The target is a VOC domain-containing protein from Thermoactinomycetaceae. The site, approached here by a nanobody, is mostly loops with some strand and helix, offering exposed backbone, aromatic rings and several acidic side chains.

Target sequence: MKILSVELTTTHISTLKQFYIDQLGFSLQTQSTDTFTMLVGSTSVTFISTMAEQDPFYHIAMNIPKNKLLKAKKWLLQKGCPLLPTHSIENAGIHADGDTVFFDAVNAESIYFYDSGGNLVELIARQNLENASTNPFSTDSMLNISEVGFAFDQNLPEAMQSICSHFDVFPYTGDEKTFQILGDDQGMFILGDTSRPWYPTQRLPEVHPIRMTILDEQSIELQLKPYPYFIQSIPNIK

Starting nanobody: EVQLVESGGGVVQPGGSLRLSCVASRITYNLGVVAWYRQTPGNQRDWLATIDISGKATYADSVKGRFTVSRDNAKNTVYLQMNSLRPEDTALYYCRDNSRGYWGQGTLVTVSS

Backbone model:
């Protein structure tokens, strides 16, 4: 599954723009008074200003070349982004070495940091992808958005069924009740119950607006009621 | 390009057993997270079972207790053991590498008296 675009909300539009564009060096695609759009490799990411009193909290992941996790760690530290501590989870196939983690279940390694809006951002090296690089690690090494977290306080199984029935998207792995991945290593819906923290944090998933556009053979729109989640597909036909 | 290949389908009587296999077309390709699906004409593919790279398995309620998914990473092969087969299990059976989104061509299972 290819994620073409993601639209998220923030109360920190100016500091987020400074963080992603100026500090991390992502390419600014467009902007307006209350929005900016950046490129994360092949994915367009838009932040939209909101008047909410509570800061929105999202989880996103970016694919990096499968051989570049250590270089990504060094690059983030040089950019002034501290890494989140990670911990092993016994009998869950999660192995951590202070600030890195290996996920046995999906053959991937990750590092985590917060952006300036308090969003949980992950850089993930996936051993099942043929994306190794010999280039020096840079902002261009973030290849795409590969994970977007969707929070549910109830009806997670129904949301999974709705997404899978509308789009050419299939269950990857999960428990169907509190945590479910839909898609593949190129792009995933991460469905999380609000009772289960986003690893490696103790912070519970929160329900905030998400608009996501995926590549599919047909144009389909889904408003995932009662949640503020809008999912659409567009064909790549010219 | 990598293709997955299912085998072990065939005709079996009700109550019988079959073992399906899923392999990659290239020796250098390691199977990721693999799931089994089945499809009847005019219907969407139904998920049956998933096995992650560590060998942890999950099952759809419709096949729990009758089907077992397993893997041998040294042989780079995933299996679906199907027991107590019923006429409603008649379908085209697919494996999918869910890590990469690659499908096999399918293998036909027919359960008839």
């Amino acid at each position: 599954m290819k994620i073409l675009s993601v639209e998220l909300t923030t109360t920190h539009i100016s500091t987020l723009k400074q963080f992603y564009i100026d500090q991390l060096g992502f390419s600014l695609q467009t902007q307006s008074t209350d929005t900016f759009t950046m490129l994360v490799g092949s994915t367009s990411v838009t932040f939209i200003s909101t008047m909410a009193e509570q800061d929105p909290f999202y989880h996103i992941a970016m694919n990096i070349p499968k051989n570049k996790l250590l270089k990504a760690k060094k690059w983030l530290l040089q950019k002034g982004c501290p890494l989140l501590p990670t911990h092993s989870i016994e009998n869950a196939g999660i192995h951590a070495d202070g600030d890195t983690v290996f996920f046995d279940a999906v053959n991937a390694e990750s590092i985590y940091f917060y952006d300036s809006g308090g969003n949980l951002v992950e850089l993930i090296a996936r051993q099942n992808l043929e994306n190794a690089s010999t280039n020096p690690f840079s902002t261009d090494s973030m290849l795409n958005i590969s994970e977007v977290g969707f929070a549910f306080d109830q009806n997670l199984p129904e949301a999974m069924q709705s997404i899978c029935s509308h789009f050419d998207v299939f269950p990857y792995t999960g428990d169907e009740k509190t945590f479910q991945i839909l898609g593949d290593d190129q792009g995933m819906f991460i469905l999380g119950d609000t009772s289960r923290p986003w690893y490696p944090t103790q912070r519970l998933p929160e329900v905030h607006p998400i608009r996501m556009t995926i590549l599919d053979e047909q144009s389909i729109e889904l408003q995932l009621k009662p949640y503020p989640y809008f999912i659409q597909s567009i064909p790549n036909i010219k | 390009e990598v293709q997955l290949v299912e085998s072990g389908g065939g005709v079996v009587q009700p109550g019988g057993s079959l073992r399906l296999s899923c392999v990659a077309s290239r020796i250098t390709y390691n199977l990721g997270v693999v799931a089994w699906y089945r499809q009847t004409p005019g219907n969407q593919r139904d998920w049956l079972a998933t096995i992650d790279i560590s060998g942890k398995a999950t099952y759809a309620d419709s096949v729990k207790g009758r089907f077992t998914v397993s893997r041998d990473n040294a042989k780079n092969t995933v299996y679906l053991q199907m027991n107590s087969l019923r006429p409603e299990d008649t379908a085209l059976y697919y494996c999918r590498d869910n890590s990469r989104g690659y499908w096999g061509q399918g293998t036909l299972v027919t359960v008839s008296s």

All structures and binding effects below come from computer prediction, with nothing measured at the bench. Residues are numbered sequentially along each chain, without an antibody numbering scheme.

At the start, the binder's CDR2 rests on target Ala105 to Asn107, while CDR3 reaches target Asn128, Phe170 to Tyr172, and Asp185. Framework side chains also meet target Phe170 and Glu176.

## Round 1: positions 50 and 53

The binder gets asparagine in place of Thr50, which grazes target Tyr172, and arginine in place of Ile53, which covers target Ala105 to Asn107. For this pair, predicted binding is much higher.

Asn50 hydrogen-bonds to the backbone of target Tyr172. Arg53 keeps a backbone bond to target Ala105 but leaves Val106. The added polar contact may help, though neither replacement is tested alone. This becomes the current lead.

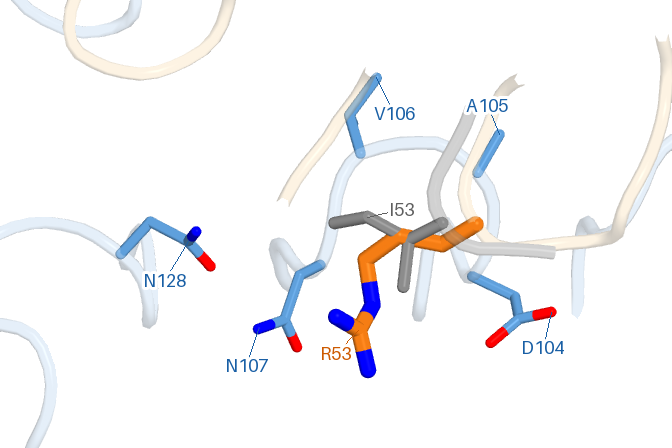
Arginine (orange) in place of Ile53 (gray), with target Asp104 to Asn107 and Asn128 in blue. In every panel, a dashed line is a polar contact in that particular model; the discussion ignores those that don't recur across predictions.

## Round 2: positions 96 and 98

Serine goes in place of Arg96, which leans on target Phe170, and threonine in place of Asn98, which bonds to the backbone of target Pro171 and Tyr172. The computed call: far worse than the current lead.

No reliable binding arrangement emerges. The shorter side chains may fail to reach that stretch of the target.

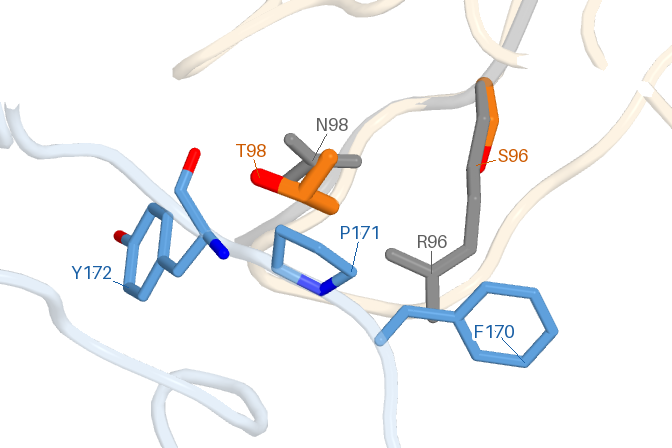
Threonine in place of Asn98 and serine in place of Arg96, overlaid on the earlier pose beside target Phe170 to Tyr172.

## Round 3: positions 52, 99 and 100

Threonine goes in place of both Asp52 and Ser99, and lysine in place of Arg100. Asp52 touches target Ala105, Ser99 bonds to target Tyr172, and Arg100 to the backbone of target Asn128. Bottom line on these three: poorer predicted binding than the current lead.

The binder shifts, losing both bonds and others from its residues 50, 53 and 98. Even conservative replacements seem able to upset hydrogen-bond geometry.

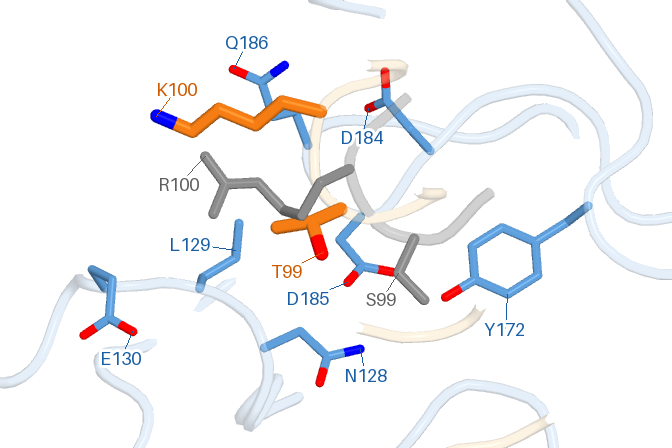
Threonine in place of Ser99 and lysine in place of Arg100, with target Asn128, Leu129, Tyr172 and Gln186.

## Round 4: positions 52 and 53

Next come alanine in place of Asp52 and valine in place of Arg53, where both old residues touch target Ala105. In predicted binding, this presumably leaves the binder far inferior to the current lead.

Ala52 only brushes target Asp104, and Val53 rests on target Asn107. Hydrogen bonds to target Ala105 and from binder Asn98 and Ser99 are lost, apparently outweighing new contacts from binder Val33 and Tyr37.

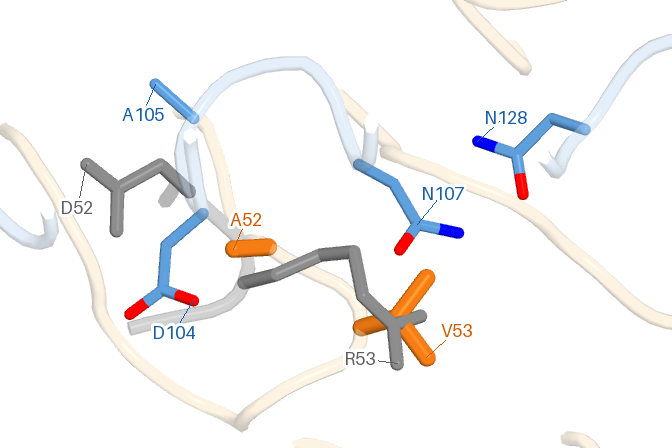
Valine in place of Arg53 and alanine in place of Asp52, with target Asp104, Ala105 and Asn107.

## Round 5: positions 29, 31 and 99

Phenylalanine goes in place of Tyr29, isoleucine in place of Leu31 and alanine in place of Ser99. Tyr29 bonds to target Asn128, which Leu31 skims, and Ser99 to target Tyr172. For this set, modelled binding is much lower than the current lead's.

Phe29 and Ala99 still touch target Asn128, while Ile31 has no lasting contact. Removing the hydroxyls removes their hydrogen bonds, a plausible cost, and CDR2 also loosens from target Ala105.

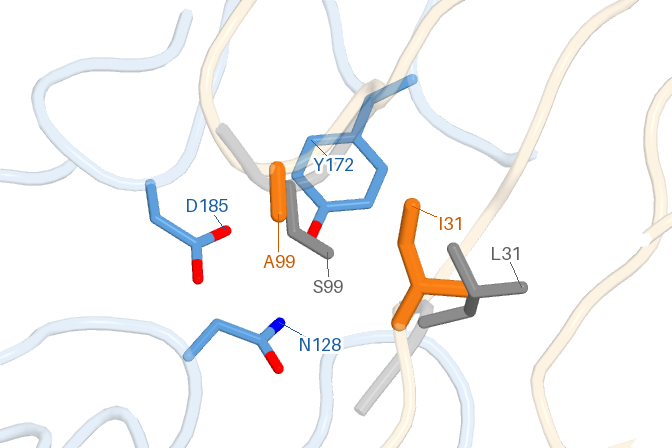
Alanine in place of Ser99 and isoleucine in place of Leu31, with target Asn128, Tyr172 and Asp185.

## Round 6: positions 32, 50 and 53

Leucine goes in place of both Gly32 and Arg53, and valine in place of Asn50. Gly32 grazes target Asn128, Arg53 meets target Ala105 and Asn107, and Asn50 bonds to target Tyr172. The predicted call: far worse than the current lead.

The binder's placement becomes uncertain. Valine's side chain cannot hydrogen-bond, and leucine may crowd the space around Gly32, but no contacts are available to confirm a cause.

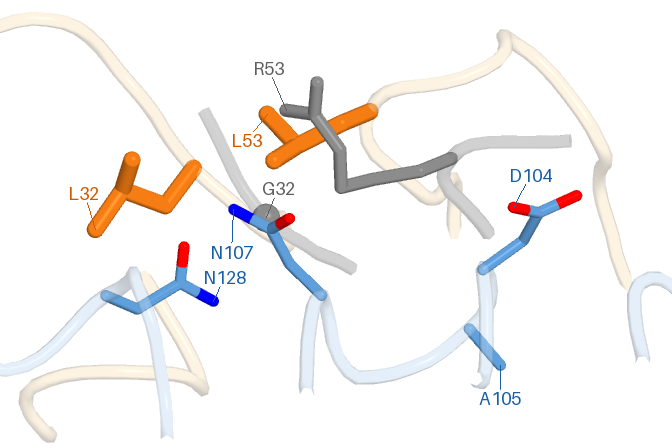
Leucine in place of Arg53 and Gly32, with target Ala105, Asn107 and Asn128.

## Round 7: positions 50 and 99

Tryptophan goes in place of Asn50 and lysine in place of Ser99, removing two hydrogen-bond partners of target Tyr172. Bottom line on the pair: much poorer computed binding than the current lead.

There is no trustworthy pose. Both newcomers are considerably larger, so crowding is a reasonable guess.

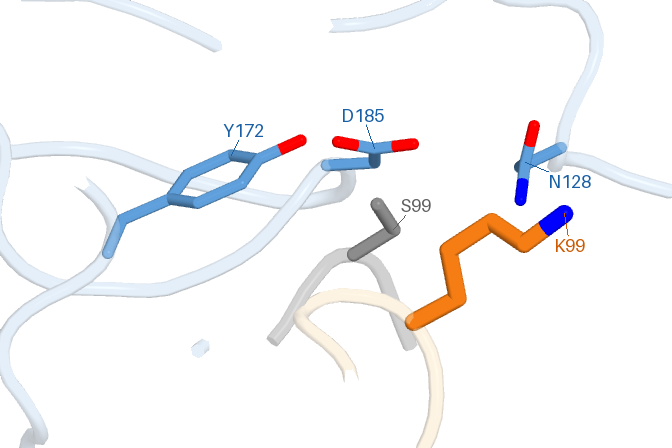
Lysine in place of Ser99, overlaid on the earlier pose with target Asn128, Tyr172 and Asp185.

## Round 8: positions 29, 53 and 99

The binder takes glutamine in place of Tyr29, methionine in place of Arg53 and leucine in place of Ser99. The old residues bond to target Asn128, Ala105 and Tyr172, respectively. For binding, the result is expected to be far inferior to the current lead.

No convincing complex forms in the prediction. Leucine may be too bulky and nonpolar for serine's polar surroundings.

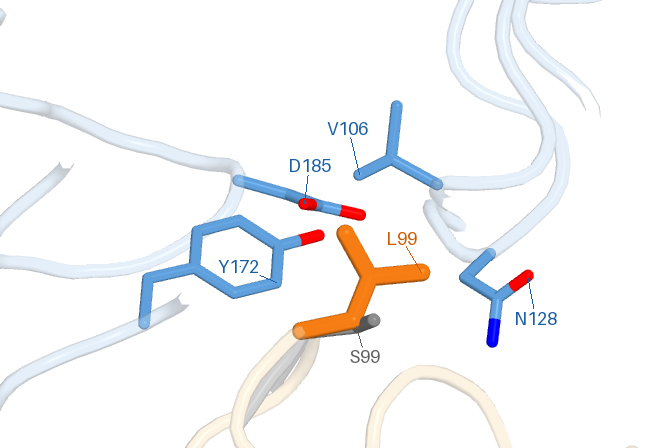
Leucine in place of Ser99, overlaid on the earlier pose with target Val106, Asn128, Tyr172 and Asp185.

## Round 9: positions 29, 31 and 53

Tryptophan goes in place of Tyr29 and tyrosine in place of Leu31, both beside target Asn128. Alanine goes in place of Arg53, which lies against target Ala105 and Asn107. For these replacements, predicted binding is lower than the current lead's.

Trp29 loses steady contact, and Tyr31 only skims target Asn128. Ala53 keeps the backbone bond to target Ala105 but no longer reaches Asn107. New packing of binder Ser54 against target Asp104 apparently cannot compensate.

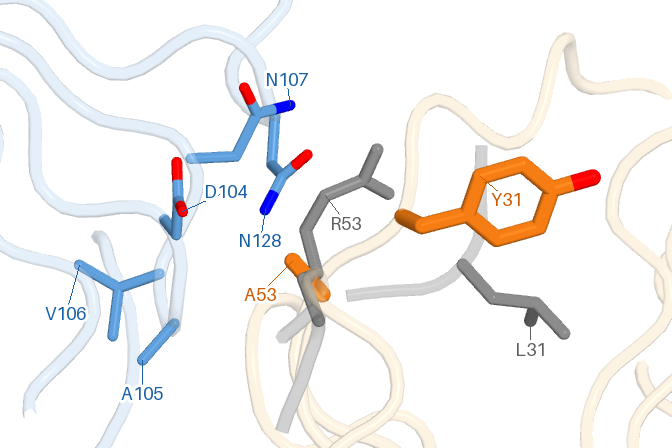
Alanine in place of Arg53 and tyrosine in place of Leu31, with target Asp104 to Asn107 and Asn128.

## Round 10: positions 34, 50 and 100

Alanine goes in place of Val34, which has no lasting target contact. Threonine goes in place of Asn50 and isoleucine in place of Arg100, whose bonding partners are the backbones of target Tyr172 and Asn128, respectively. The computed call: better than the current lead.

Both bonds disappear, but binder Val33 now packs against target Val106, and binder Ser99 against target Tyr172. Ala34 might let the loops settle differently, though the contacts do not clearly explain the gain. All three replacements carry forward.

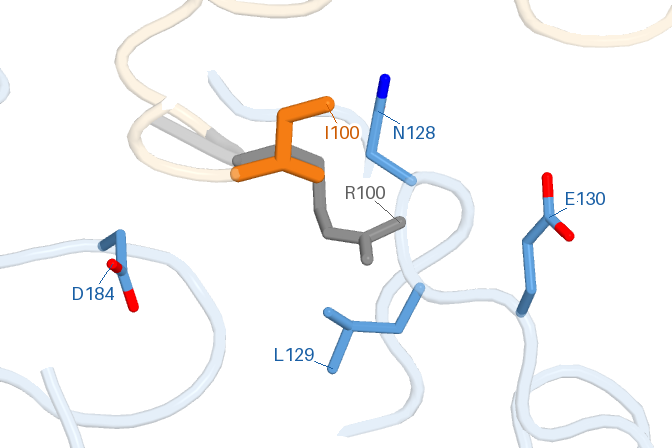
Isoleucine in place of Arg100, with target Asn128 to Glu130 and Asp184.

## Round 11: positions 29, 98 and 99

Glycine goes in place of Tyr29, isoleucine in place of Asn98 and glutamine in place of Ser99. Between them, the old residues bond to target Asn128, Pro171, Tyr172 and Asp185. Bottom line on the trio: much poorer predicted binding than the current lead.

No dependable pose is found. Isoleucine lacks asparagine's hydrogen-bonding amide, and glutamine may be too long for serine's spot.

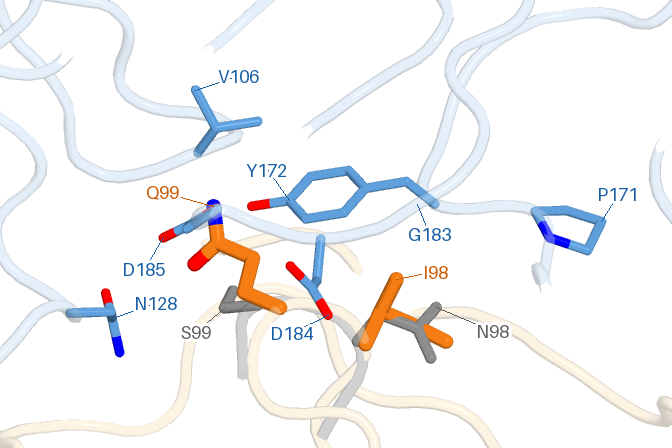
Glutamine in place of Ser99 and isoleucine in place of Asn98, overlaid on the earlier pose with target Asn128, Pro171, Tyr172 and Asp185.

## Round 12: positions 32, 54 and 98

Isoleucine goes in place of Gly32, alanine in place of Ser54 and histidine in place of Asn98. Gly32 brushes target Asn128, Ser54 skims target Asp104 and Ala105, and Asn98 bonds to target Pro171 and Tyr172. In modelled binding, this presumably makes the binder far inferior to the current lead.

Its placement is again unresolved. Histidine may not reproduce asparagine's geometry, and position 32 may lack room for isoleucine.

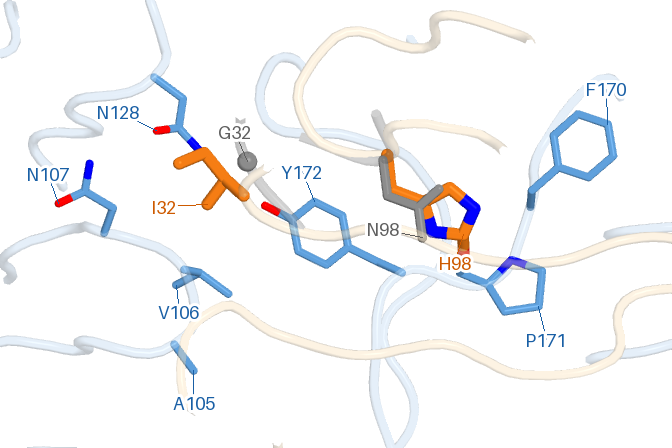
Histidine in place of Asn98 and isoleucine in place of Gly32, with target Val106, Asn128 and Phe170 to Tyr172.

## Round 13: positions 52, 53 and 100

Alanine goes in place of Asp52, valine in place of Arg53 and arginine in place of Ile100. Asp52 touches target Ala105, Arg53 meets target Ala105 and Asn107, and Ile100 grazes target Asn128 and Asp184. For this combination, predicted binding is higher, making it the current lead.

The binder shifts. Ala52 sits against target Asp104, Val53 against target Asn107, and Arg100 bonds to the backbone of target Asn128. The framework gains contacts with target Ser165, Phe170 and Pro171. Meanwhile binder Tyr29 releases target Asn128, and binder Arg26 loses its salt bridge to target Glu130.

This design differs from the round 4 variant only by Ala34 and Thr50, so the same CDR2 pair appears to depend on one or both of them.

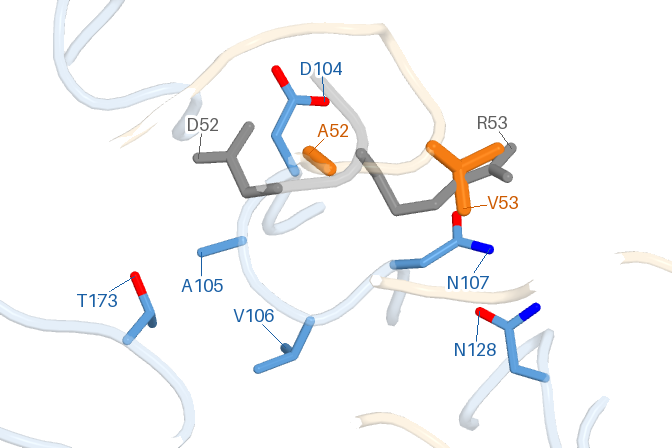
Valine in place of Arg53 and alanine in place of Asp52, with target Asp104 to Asn107 and Thr173.

## Round 14: positions 99 and 101

Aspartate goes in place of Ser99, which contacts target Asn128 and Asp185, and arginine in place of Gly101, which skims target Asp184. The predicted call: far worse than the current lead.

Asp99 lies against target Asn128 and Asp185, and Arg101 forms a salt bridge with target Asp168. However, binder Arg96 and Arg100 lose their bonds to the target backbone. Repulsion between aspartates, or the loss of glycine's flexibility, may distort CDR3.

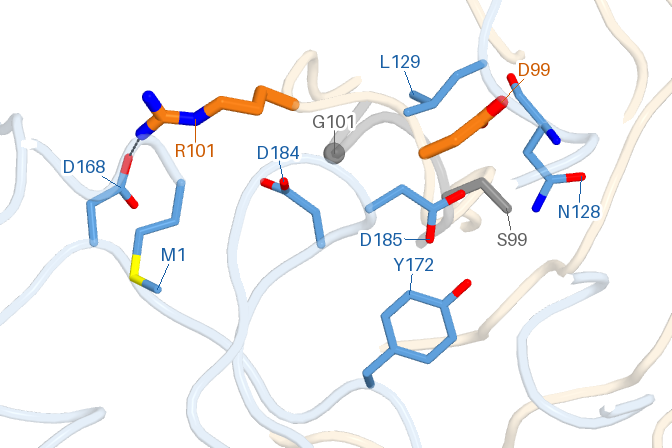
Aspartate in place of Ser99 and arginine in place of Gly101, with target Asn128, Asp168, Asp184 and Asp185.

## What the predictions favor

The best design comes from round 13 and is predicted to bind far better than the start. Its net changes are alanine in place of Val34 and Asp52, and valine in place of Ile53.

Final nanobody: EVQLVESGGGVVQPGGSLRLSCVASRITYNLGVAAWYRQTPGNQRDWLATIAVSGKATYADSVKGRFTVSRDNAKNTVYLQMNSLRPEDTALYYCRDNSRGYWGQGTLVTVSS

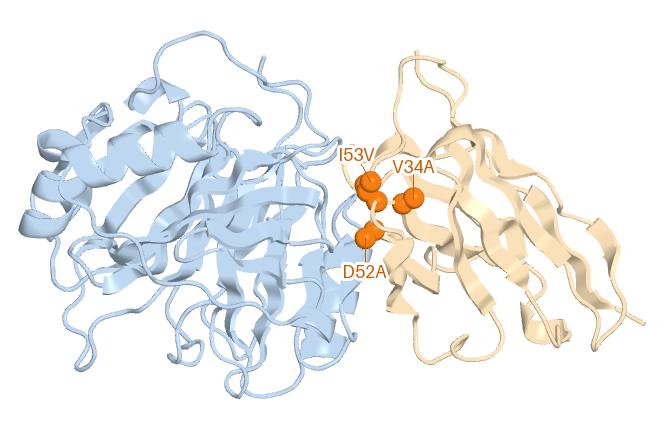
The final complex, with the target pale blue, the binder pale orange and side chains that differ from the start as orange spheres.

The predictions favor a binder that hydrogen-bonds to exposed target backbone. Binder Thr50 and Asn98 do so at target Tyr172, while binder Tyr37, Arg96, Ser99 and Arg100 engage target Pro171, Gly183, Asp185 and Asn128, respectively. Around them, binder Val33 covers target Val106 and Tyr172, and binder Trp47 meets target Pro171 and Glu176. Binder Arg45 and Trp103 pack against target Phe170, and binder Asp61 pairs with target Lys177.

On the binder, the preference is for compact polar side chains at 50, 98 and 99, and small nonpolar ones at 52 and 53 when Ala34 and Thr50 accompany them. Position 100 tolerates arginine or isoleucine. The predictions argue against bulk at 32 or 50, and against replacing Asn98 or Ser99. Every such variant fares worse, although each carries other replacements that may share the blame.